# Mutating a nanobody against a phosphoglycerate mutase family protein

The target was a phosphoglycerate mutase family protein from Actinomycetes.

Target sequence: MELLLIRHARPHHIVDPSGADPALDPDGQEQAQLLAKALRGGRHGEIHRLVSSPMRRARQTAEFVRSTLSLPVEFDDRIAELDRGWTTYGVNLDAYPTRSLLFHDMNSGRLGENTFDPDAFRERAVAGVEDIVTAADDDSRVAVVCHGGVINAYLAHILGTDRLFFTFPTYTSVTRVHAHGDELRELLSVNEADHLR

Starting nanobody, numbered sequentially along the chain: QVQLVESGGGLVQAGGSLRLSCAASGFSISNYRAHWYRQAPGKEREWVAAINADGSRIHYADSVKGRFTISRDNAKNTVYLQMNSLKPEDTAVYYCNVTSEEPGLFEPYYWGQGTQVTVSA

Backbone model:
């Protein structure tokens, strides 16, 4: 089977004391439309299943794909991002003057004022993605709309690295993996975003 | 010290105009997408307008299209909102927000403190 890991489109950056779950911003809506158009045009072949994180930014991205391809959306809580329930989307500029500090803190289980368990997040994300892969028919292609953290966790798993966060996928980017039964996860590409040109 | 300071708010009669400014200090806005949001008393903060780093992509909420114009001057490190044909429903605190254009898992952001706009009937 072929797995397409898709990062959600650009959301609004919000602060919400009751829990930030932002919608797509207008550029994000255009990104999602361009993604859906490229998938319908057969850029990655025929899509047989569409799975999404339940988070609003992923659901809205998946809705553009659903409506364009006429595929039902399946939801999986295990591919939700590490920021579920947090009061902000994004990080304050003052906290991270360099990208090296951002990567260092995230790999240590910190992001701004928030903490998380990197091993627990990796285990959850990998289990969610692997169950999608193992449930799929051998000849099928599954689009999974998720998040940069989930993409990092799955790539770290198939590459056998302890470095959980090592790349920043572009919004609506497509990362392709070919699963050869239980024996091999072949990484075909990372961060394809040509549909945004 | 990163800082965003909004200015140009005030009291204006319906049909009038105001120009808001958002001045950045402690960083360059040339690599940042900028947004205007507004919040009326007892309401959620709503998005108004957005402009990308080089000014080539601009978006407006339907409620302000044709009346408001977002712009930027990267040399002056400033973003603007020209508000024309103002209505009482435009009354709110207006906030400037910047977010990174660079790909990131959680893009850096910053919010200004806001400027009050009051439109009288």
């Amino acid at each position: 089977m072929e797995l397409l890991l898709i990062r959600h489109a650009r959301p609004h950056h919000i602060v919400d004391p009751s829990g930030a779950d932002p919608a797509l911003d207008p550029d994000g809506q255009e990104q999602a439309q361009l993604l859906a158009k490229a998938l319908r045009g057969g850029r990655h072949g025929e899509i047989h299943r569409l799975v999404s994180s339940p988070m609003r930014r992923a659901r809205q991205t998946a809705e553009f794909v659903r409506s364009t391809l006429s595929l039902p959306v399946e939801f999986d809580d295990r591919i939700a991002e590490l920021d579920r329930g947090w009061t902000t989307y994004g990080v304050n500029l003052d906290a991270y003057p360099t990208r090296s500090l951002l990567f260092h803190d995230m790999n240590s289980g910190r992001l701004g004022e928030n903490t998380f368990d990197p091993d627990a997040f990796r285990e959850r994300a990998v289990a969610g993605v692997e169950d999608i892969v193992t449930a799929a028919d051998d000849d099928s292609r599954v689009a999974v709309v998720c998040h940069g953290g989930v993409i990092n966790a799955y790539l770290a798993h198939i590459l056998g690295t302890d470095r959980l966060f090592f790349t920043f996928p572009t919004y609506t980017s497509v990362t392709r993996v070919h699963a050869h039964g239980d024996e091999l996860r072949e990484l075909l590409s990372v961060n394809e975003a040509d549909h945004l040109r | 010290q990163v800082q965003l300071v909004e200015s140009g708010g005030g009291l204006v009669q319906a049909g009038g105009s105001l120009r808001l400014s958002c001045a950045a200090s402690g960083f360059s806005i040339s690599n940042y997408r900028a947004h205007w949001y507004r919040q009326a008393p007892g309401k959620e903060r709503e998005w108004v307008a957005a402009i990308n780093a080089d000014g080539s992509r601009i978006h407006y909420a339907d409620s302000v299209k044709g009346r408001f114009t977002i712009s930027r001057d990267n040399a002056k490190n400033t973003v603007y909102l020209q508000m024309n044909s103002l209505k009482p429903e435009d009354t709110a605190v207006y906030y400037c927000n910047v977010t990174s254009e660079e790909p990131g898992l959680f893009e850096p952001y910053y919010w200004g403190q806001g400027t009050q706009v009051t439109v009288s009937a």

All structures and outcomes here were computed predictions, and none was measured.

## 1. F27L+N97A

The binder mutations F27L+N97A were predicted to diminish binding, so the starting design remained the incumbent. In CDR1, F27 had rested against target L93, while N97 in CDR3 had grazed target H13. Neither smaller replacement kept a steady contact, and either loss could have contributed.

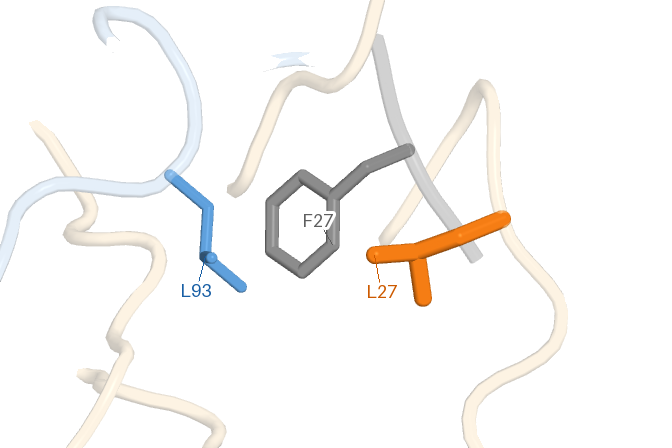
F27L beside target L93, with the old side chain gray, the new one orange and the target residue blue. The close-ups each come from a single predicted structure, whose polar contacts are dashed; only those that persist from model to model count as bonds in the text.

## 2. P103M+Y110F

Predicted affinity decreased with P103M+Y110F in CDR3. Methionine reached target F168, and this position's backbone hydrogen bond switched from target R99 to R7, while F110 kept tyrosine's contacts. The cost may have arisen nearby, where binder E102 lost its salt bridge to target R99 and binder L105 its backbone bond to target R7.

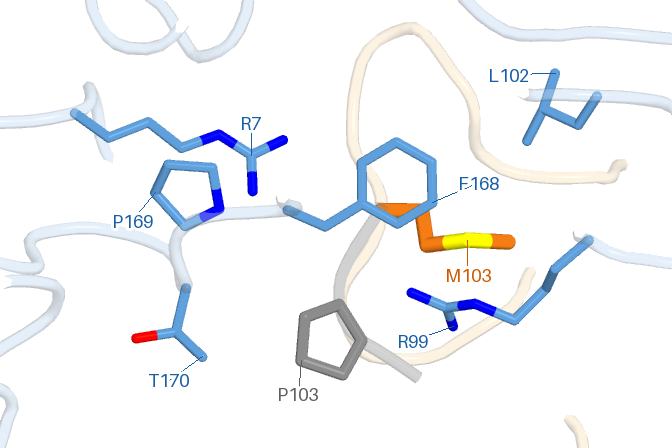
P103M among target R7, R99 and F168.

## 3. G104D+Y110F

G104D+Y110F left predicted affinity about the same, and the incumbent stayed. Aspartate met target F168 and formed a salt bridge with target R99, but binder E102 and P103 lost their bonds to that arginine, so gains and losses may have cancelled. F110 again preserved tyrosine's contacts.

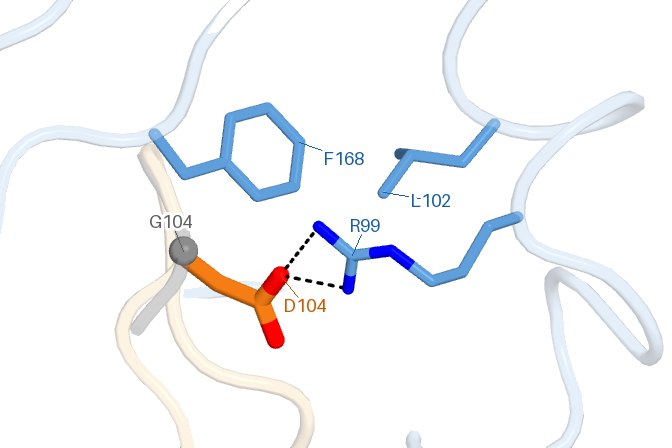
G104D near target R99, L102 and F168.

## 4. G104S+P108G

G104S+P108G came out ahead in the prediction and became the incumbent. Serine retained the backbone hydrogen bond to target R7 and added contact with target F168. Glycine only brushed target V91 and L93, where proline had nestled, but its flexibility may have helped CDR3 settle. Neither mutation was tested alone.

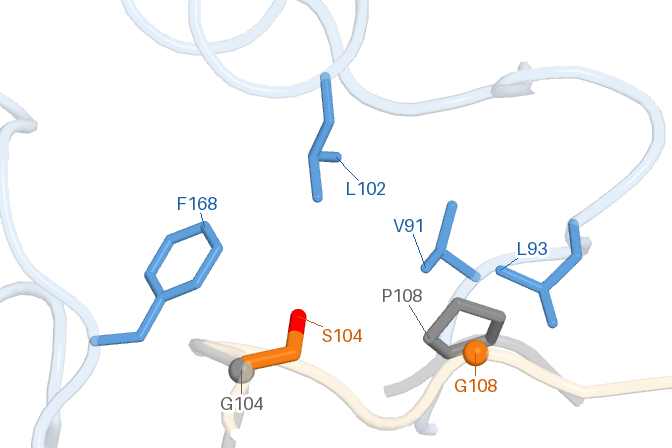
G104S+P108G with target V91, L93 and F168.

## 5. Y32L+Y110K

Y32L+Y110K was predicted to boost binding, and both mutations were carried forward. L32 in CDR1 and K110 in CDR3 lay against target L93, as the tyrosines had, although lysine gave up contact with target D94. Binder F27 also returned to target L93, suggesting a better collective fit around that hydrophobic side chain.

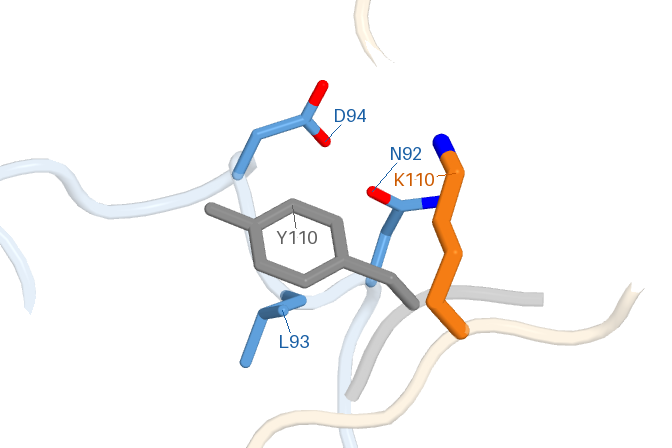
Y110K beside target N92, L93 and D94.

## 6. S104F+L105A

Predicted affinity decreased sharply with S104F+L105A. Binder L105 had filled a largely nonpolar site formed by target M106, G148, F165 and F168. Alanine reached only the last of these and lost the backbone bond to target R7. Emptying that site was a likely cost, though bulky F104, newly against target R99, may have shared the blame.

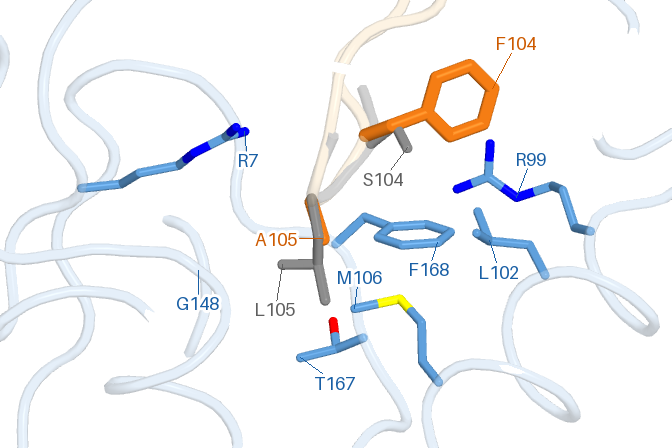
S104F+L105A among target R7, R99, M106 and F168.

## 7. P103V+L105P

The mutant P103V+L105P came out far behind in the prediction. Valine touched target T170 but lost the backbone bond to target R99. Proline kept only target F168 among leucine's partners, and neighboring binder F106 lost target E81, D83 and Y89. Proline's compact, rigid ring plausibly underfilled the site and distorted the loop.

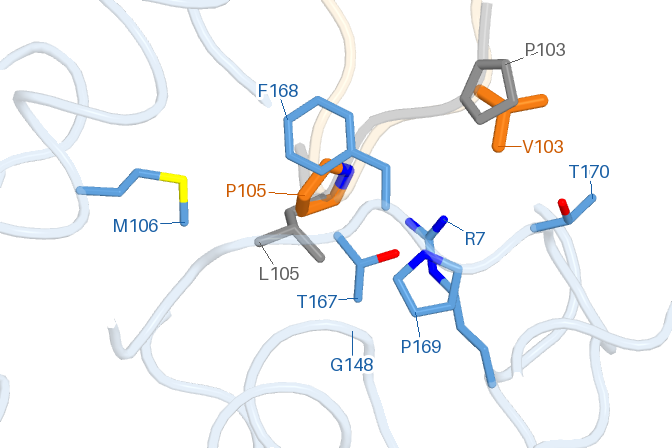
P103V+L105P with target R7, M106, F168 and T170.

## 8. G108Y+Y109Q

G108Y+Y109Q was predicted to diminish binding greatly. Y108 spread across target V91, L93, Y96 and L102, far beyond glycine's reach. Q109 maintained the backbone pairing with target V91 and L93 but lost the ring's packing against target V15 and V91. Bulk at binder position 108, the missing ring at 109, or both may have outweighed the added contacts.

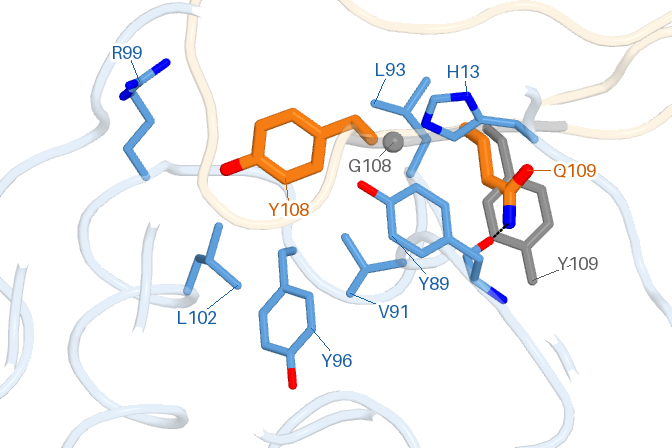
G108Y+Y109Q near target H13, V91, L93 and Y96.

## 9. F27V+N97T

F27V+N97T finished about level in the prediction and was not kept. Valine still reached target L93, while threonine lost only asparagine's faint touch on target H13. An aromatic ring at binder position 27 therefore seemed dispensable here.

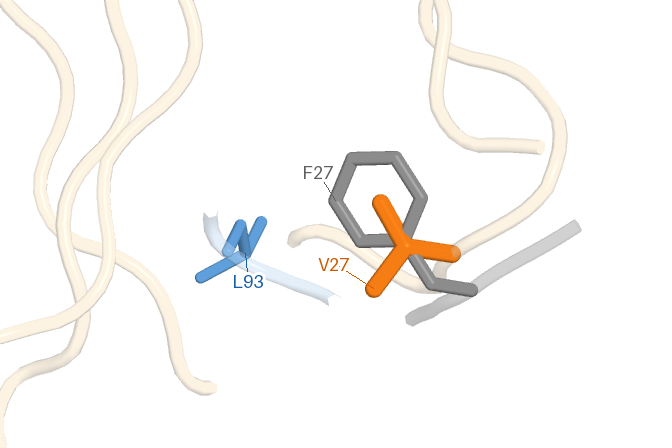
F27V beside target L93.

## 10. S104N+E107I

With S104N+E107I, predicted affinity decreased. Binder E107 had formed a salt bridge with target R10 and hydrogen bonds to target H13 and Y171. Isoleucine's side chain could supply none of these and leaned on target P11 and Y89 instead. That loss probably outweighed the new hydrogen bond from binder N104 to target R99.

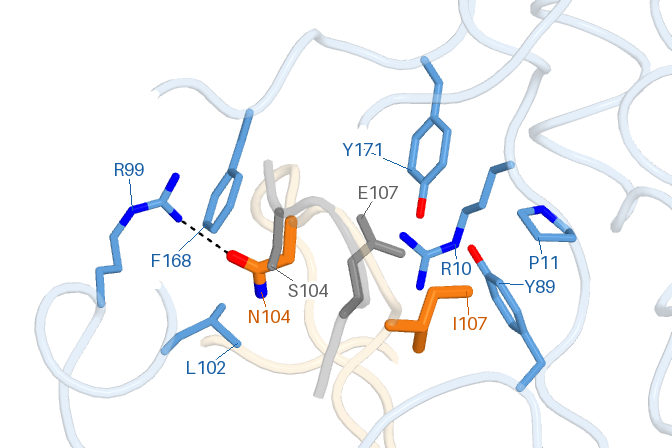
S104N+E107I among target R10, Y89, R99 and Y171.

## 11. E101D

E101D made no appreciable difference to predicted affinity, leaving the incumbent in place. Neither acidic side chain steadily engaged the target, so shortening this CDR3 residue apparently mattered little.

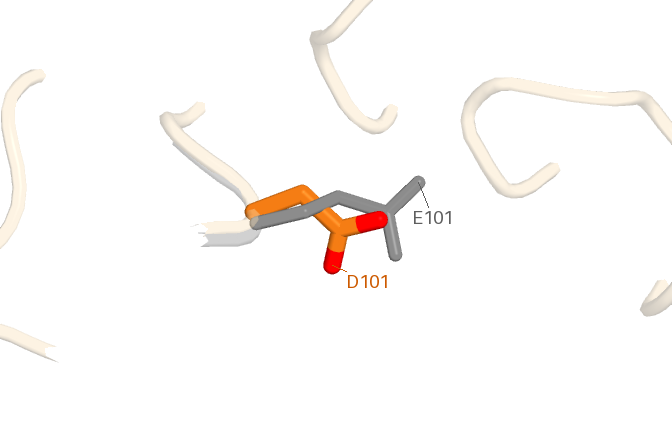
E101D, with no target residue close enough to be drawn.

## 12. L32A+K110R

L32A+K110R came out behind in the prediction. Arginine stayed against target L93 and added a salt bridge to target D94. However, alanine no longer reached target L93, and binder F27 lost it too. The new charge pair apparently could not repay the thinner hydrophobic cover.

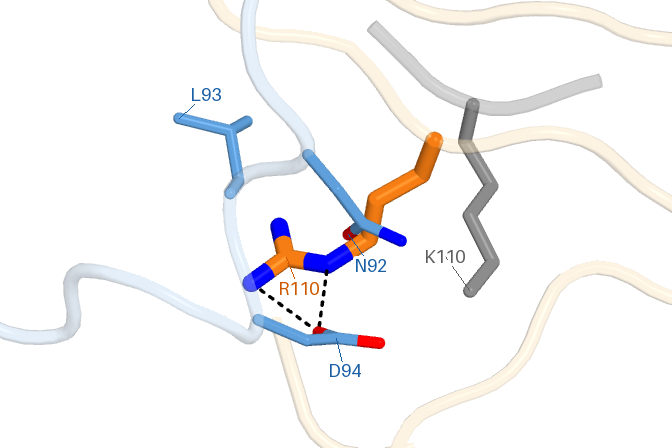
K110R beside target N92, L93 and D94.

## 13. E107L+G108F

E107L+G108F was predicted to diminish binding. Leucine preserved the backbone pairing with target V91 but forfeited glutamate's polar bonds to target R10, H13 and Y171. F108 covered the same patch that Y108 had. Once more, a mutant with a ring there fell short, although the accompanying mutation obscured the ring's own effect.

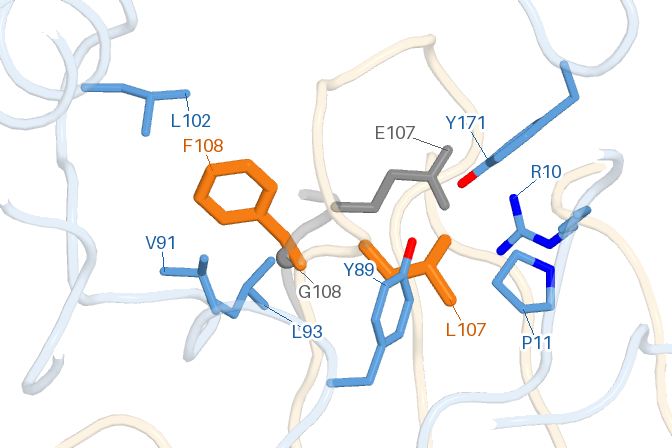
E107L+G108F with target R10, V91, L93 and Y171.

## 14. R33L

Predicted affinity increased with R33L in CDR1, making this mutant the incumbent. Arginine had formed a salt bridge with target D27 but also held its positive charge close to target R10. Leucine kept contact with the latter without carrying a charge. Relief of that repulsion probably outweighed the lost bridge.

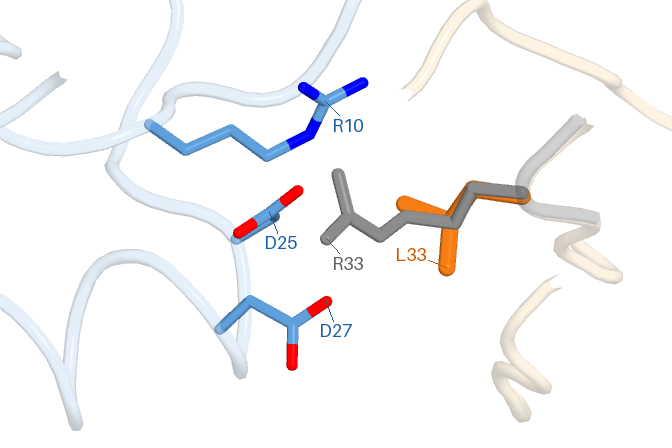
R33L near target R10, D25 and D27.

## 15. G108S

G108S fell behind the new incumbent in the prediction. Serine pressed against target L93, which glycine had only skimmed, but binder L32 lost that contact and binder E107 lost its hydrogen bond to target H13. Even a small side chain here may have shifted the loop.

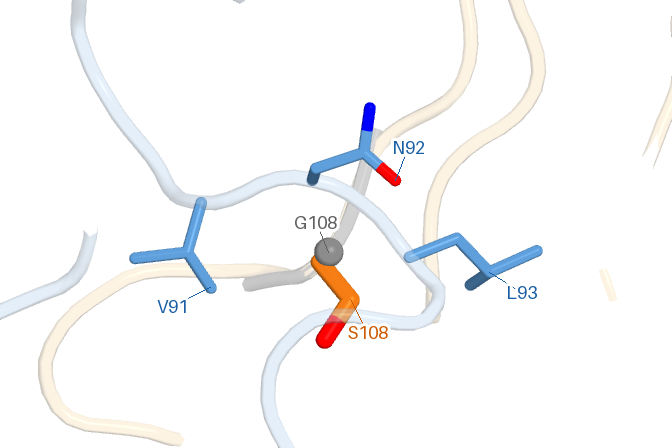
G108S beside target V91, N92 and L93.

## 16. E107T+K110Y

A large decrease in predicted affinity followed E107T+K110Y. Threonine kept the hydrogen bond to target Y171 but not the one to target H13. The restored Y110 engaged target D94, while binder F27 lost target L93. Losing glutamate's reach and charge was a plausible cause, though tyrosine may have added to it.

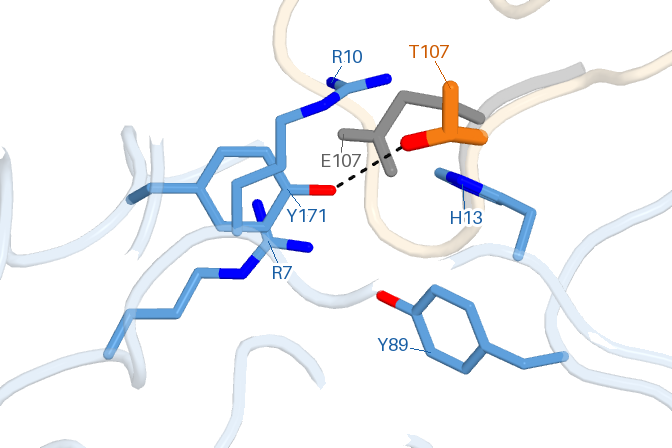
E107T among target R10, H13 and Y171.

## 17. T99F

T99F in CDR3 was predicted to diminish binding. Threonine had hydrogen-bonded to target R10, whereas phenylalanine merely lay against target R10 and H13. Binder L33 and S100 also lost their contacts with that arginine, suggesting that the ring crowded a polar site.

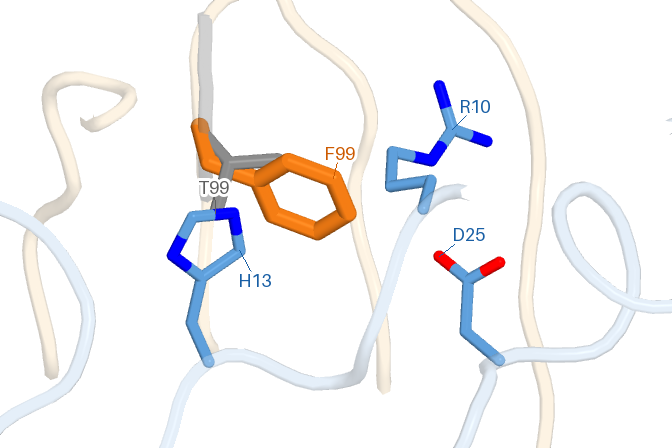
T99F near target R10, H13 and D25.

## What the predictions favored

The best design was mutant 14, carrying Y32L+R33L+G104S+P108G+Y110K. It came out far ahead of the start in the prediction, with a confidently modelled interface.

Final sequence: QVQLVESGGGLVQAGGSLRLSCAASGFSISNLLAHWYRQAPGKEREWVAAINADGSRIHYADSVKGRFTISRDNAKNTVYLQMNSLKPEDTAVYYCNVTSEEPSLFEGYKWGQGTQVTVSA

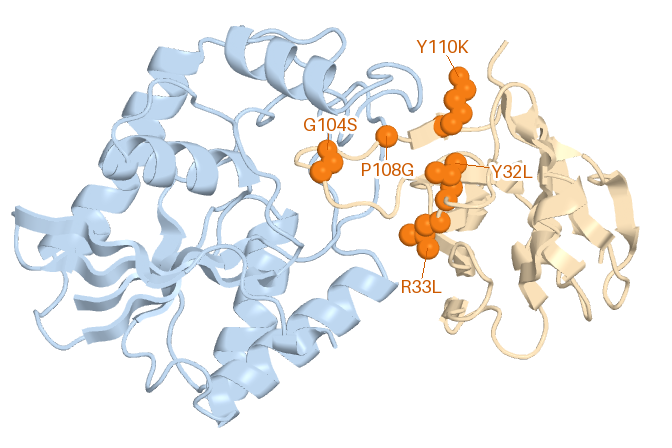
The final complex, with the target pale blue, the binder pale orange and side chains that differ from the start as orange spheres.

CDR3 carried most of the modelled interface. The predictions favored leucine at binder 105 for the nonpolar site around target M106 and F168, and glutamate at binder 107 for target H13 and Y171. Binder Y109 supplied an aromatic ring and paired its backbone with target V91 and L93. These preferences were inferred from double mutants. Binder F106 made broad contacts but was never varied.

Around this core, the predictions favored serine at binder 104, flexible glycine at 108, and nonpolar contact with target L93 from binder F27, L32 and presumably the stem of K110. Near target R10, they favored uncharged leucine at binder 33 and small, hydrogen-bonding threonine at 99.

On the binder, they argued against positive charge at 33, bulk at 99, alanine at 32, alanine or proline at 105, and replacing E107 or G108. Extra contacts or a new salt bridge did not by themselves ensure higher predicted affinity.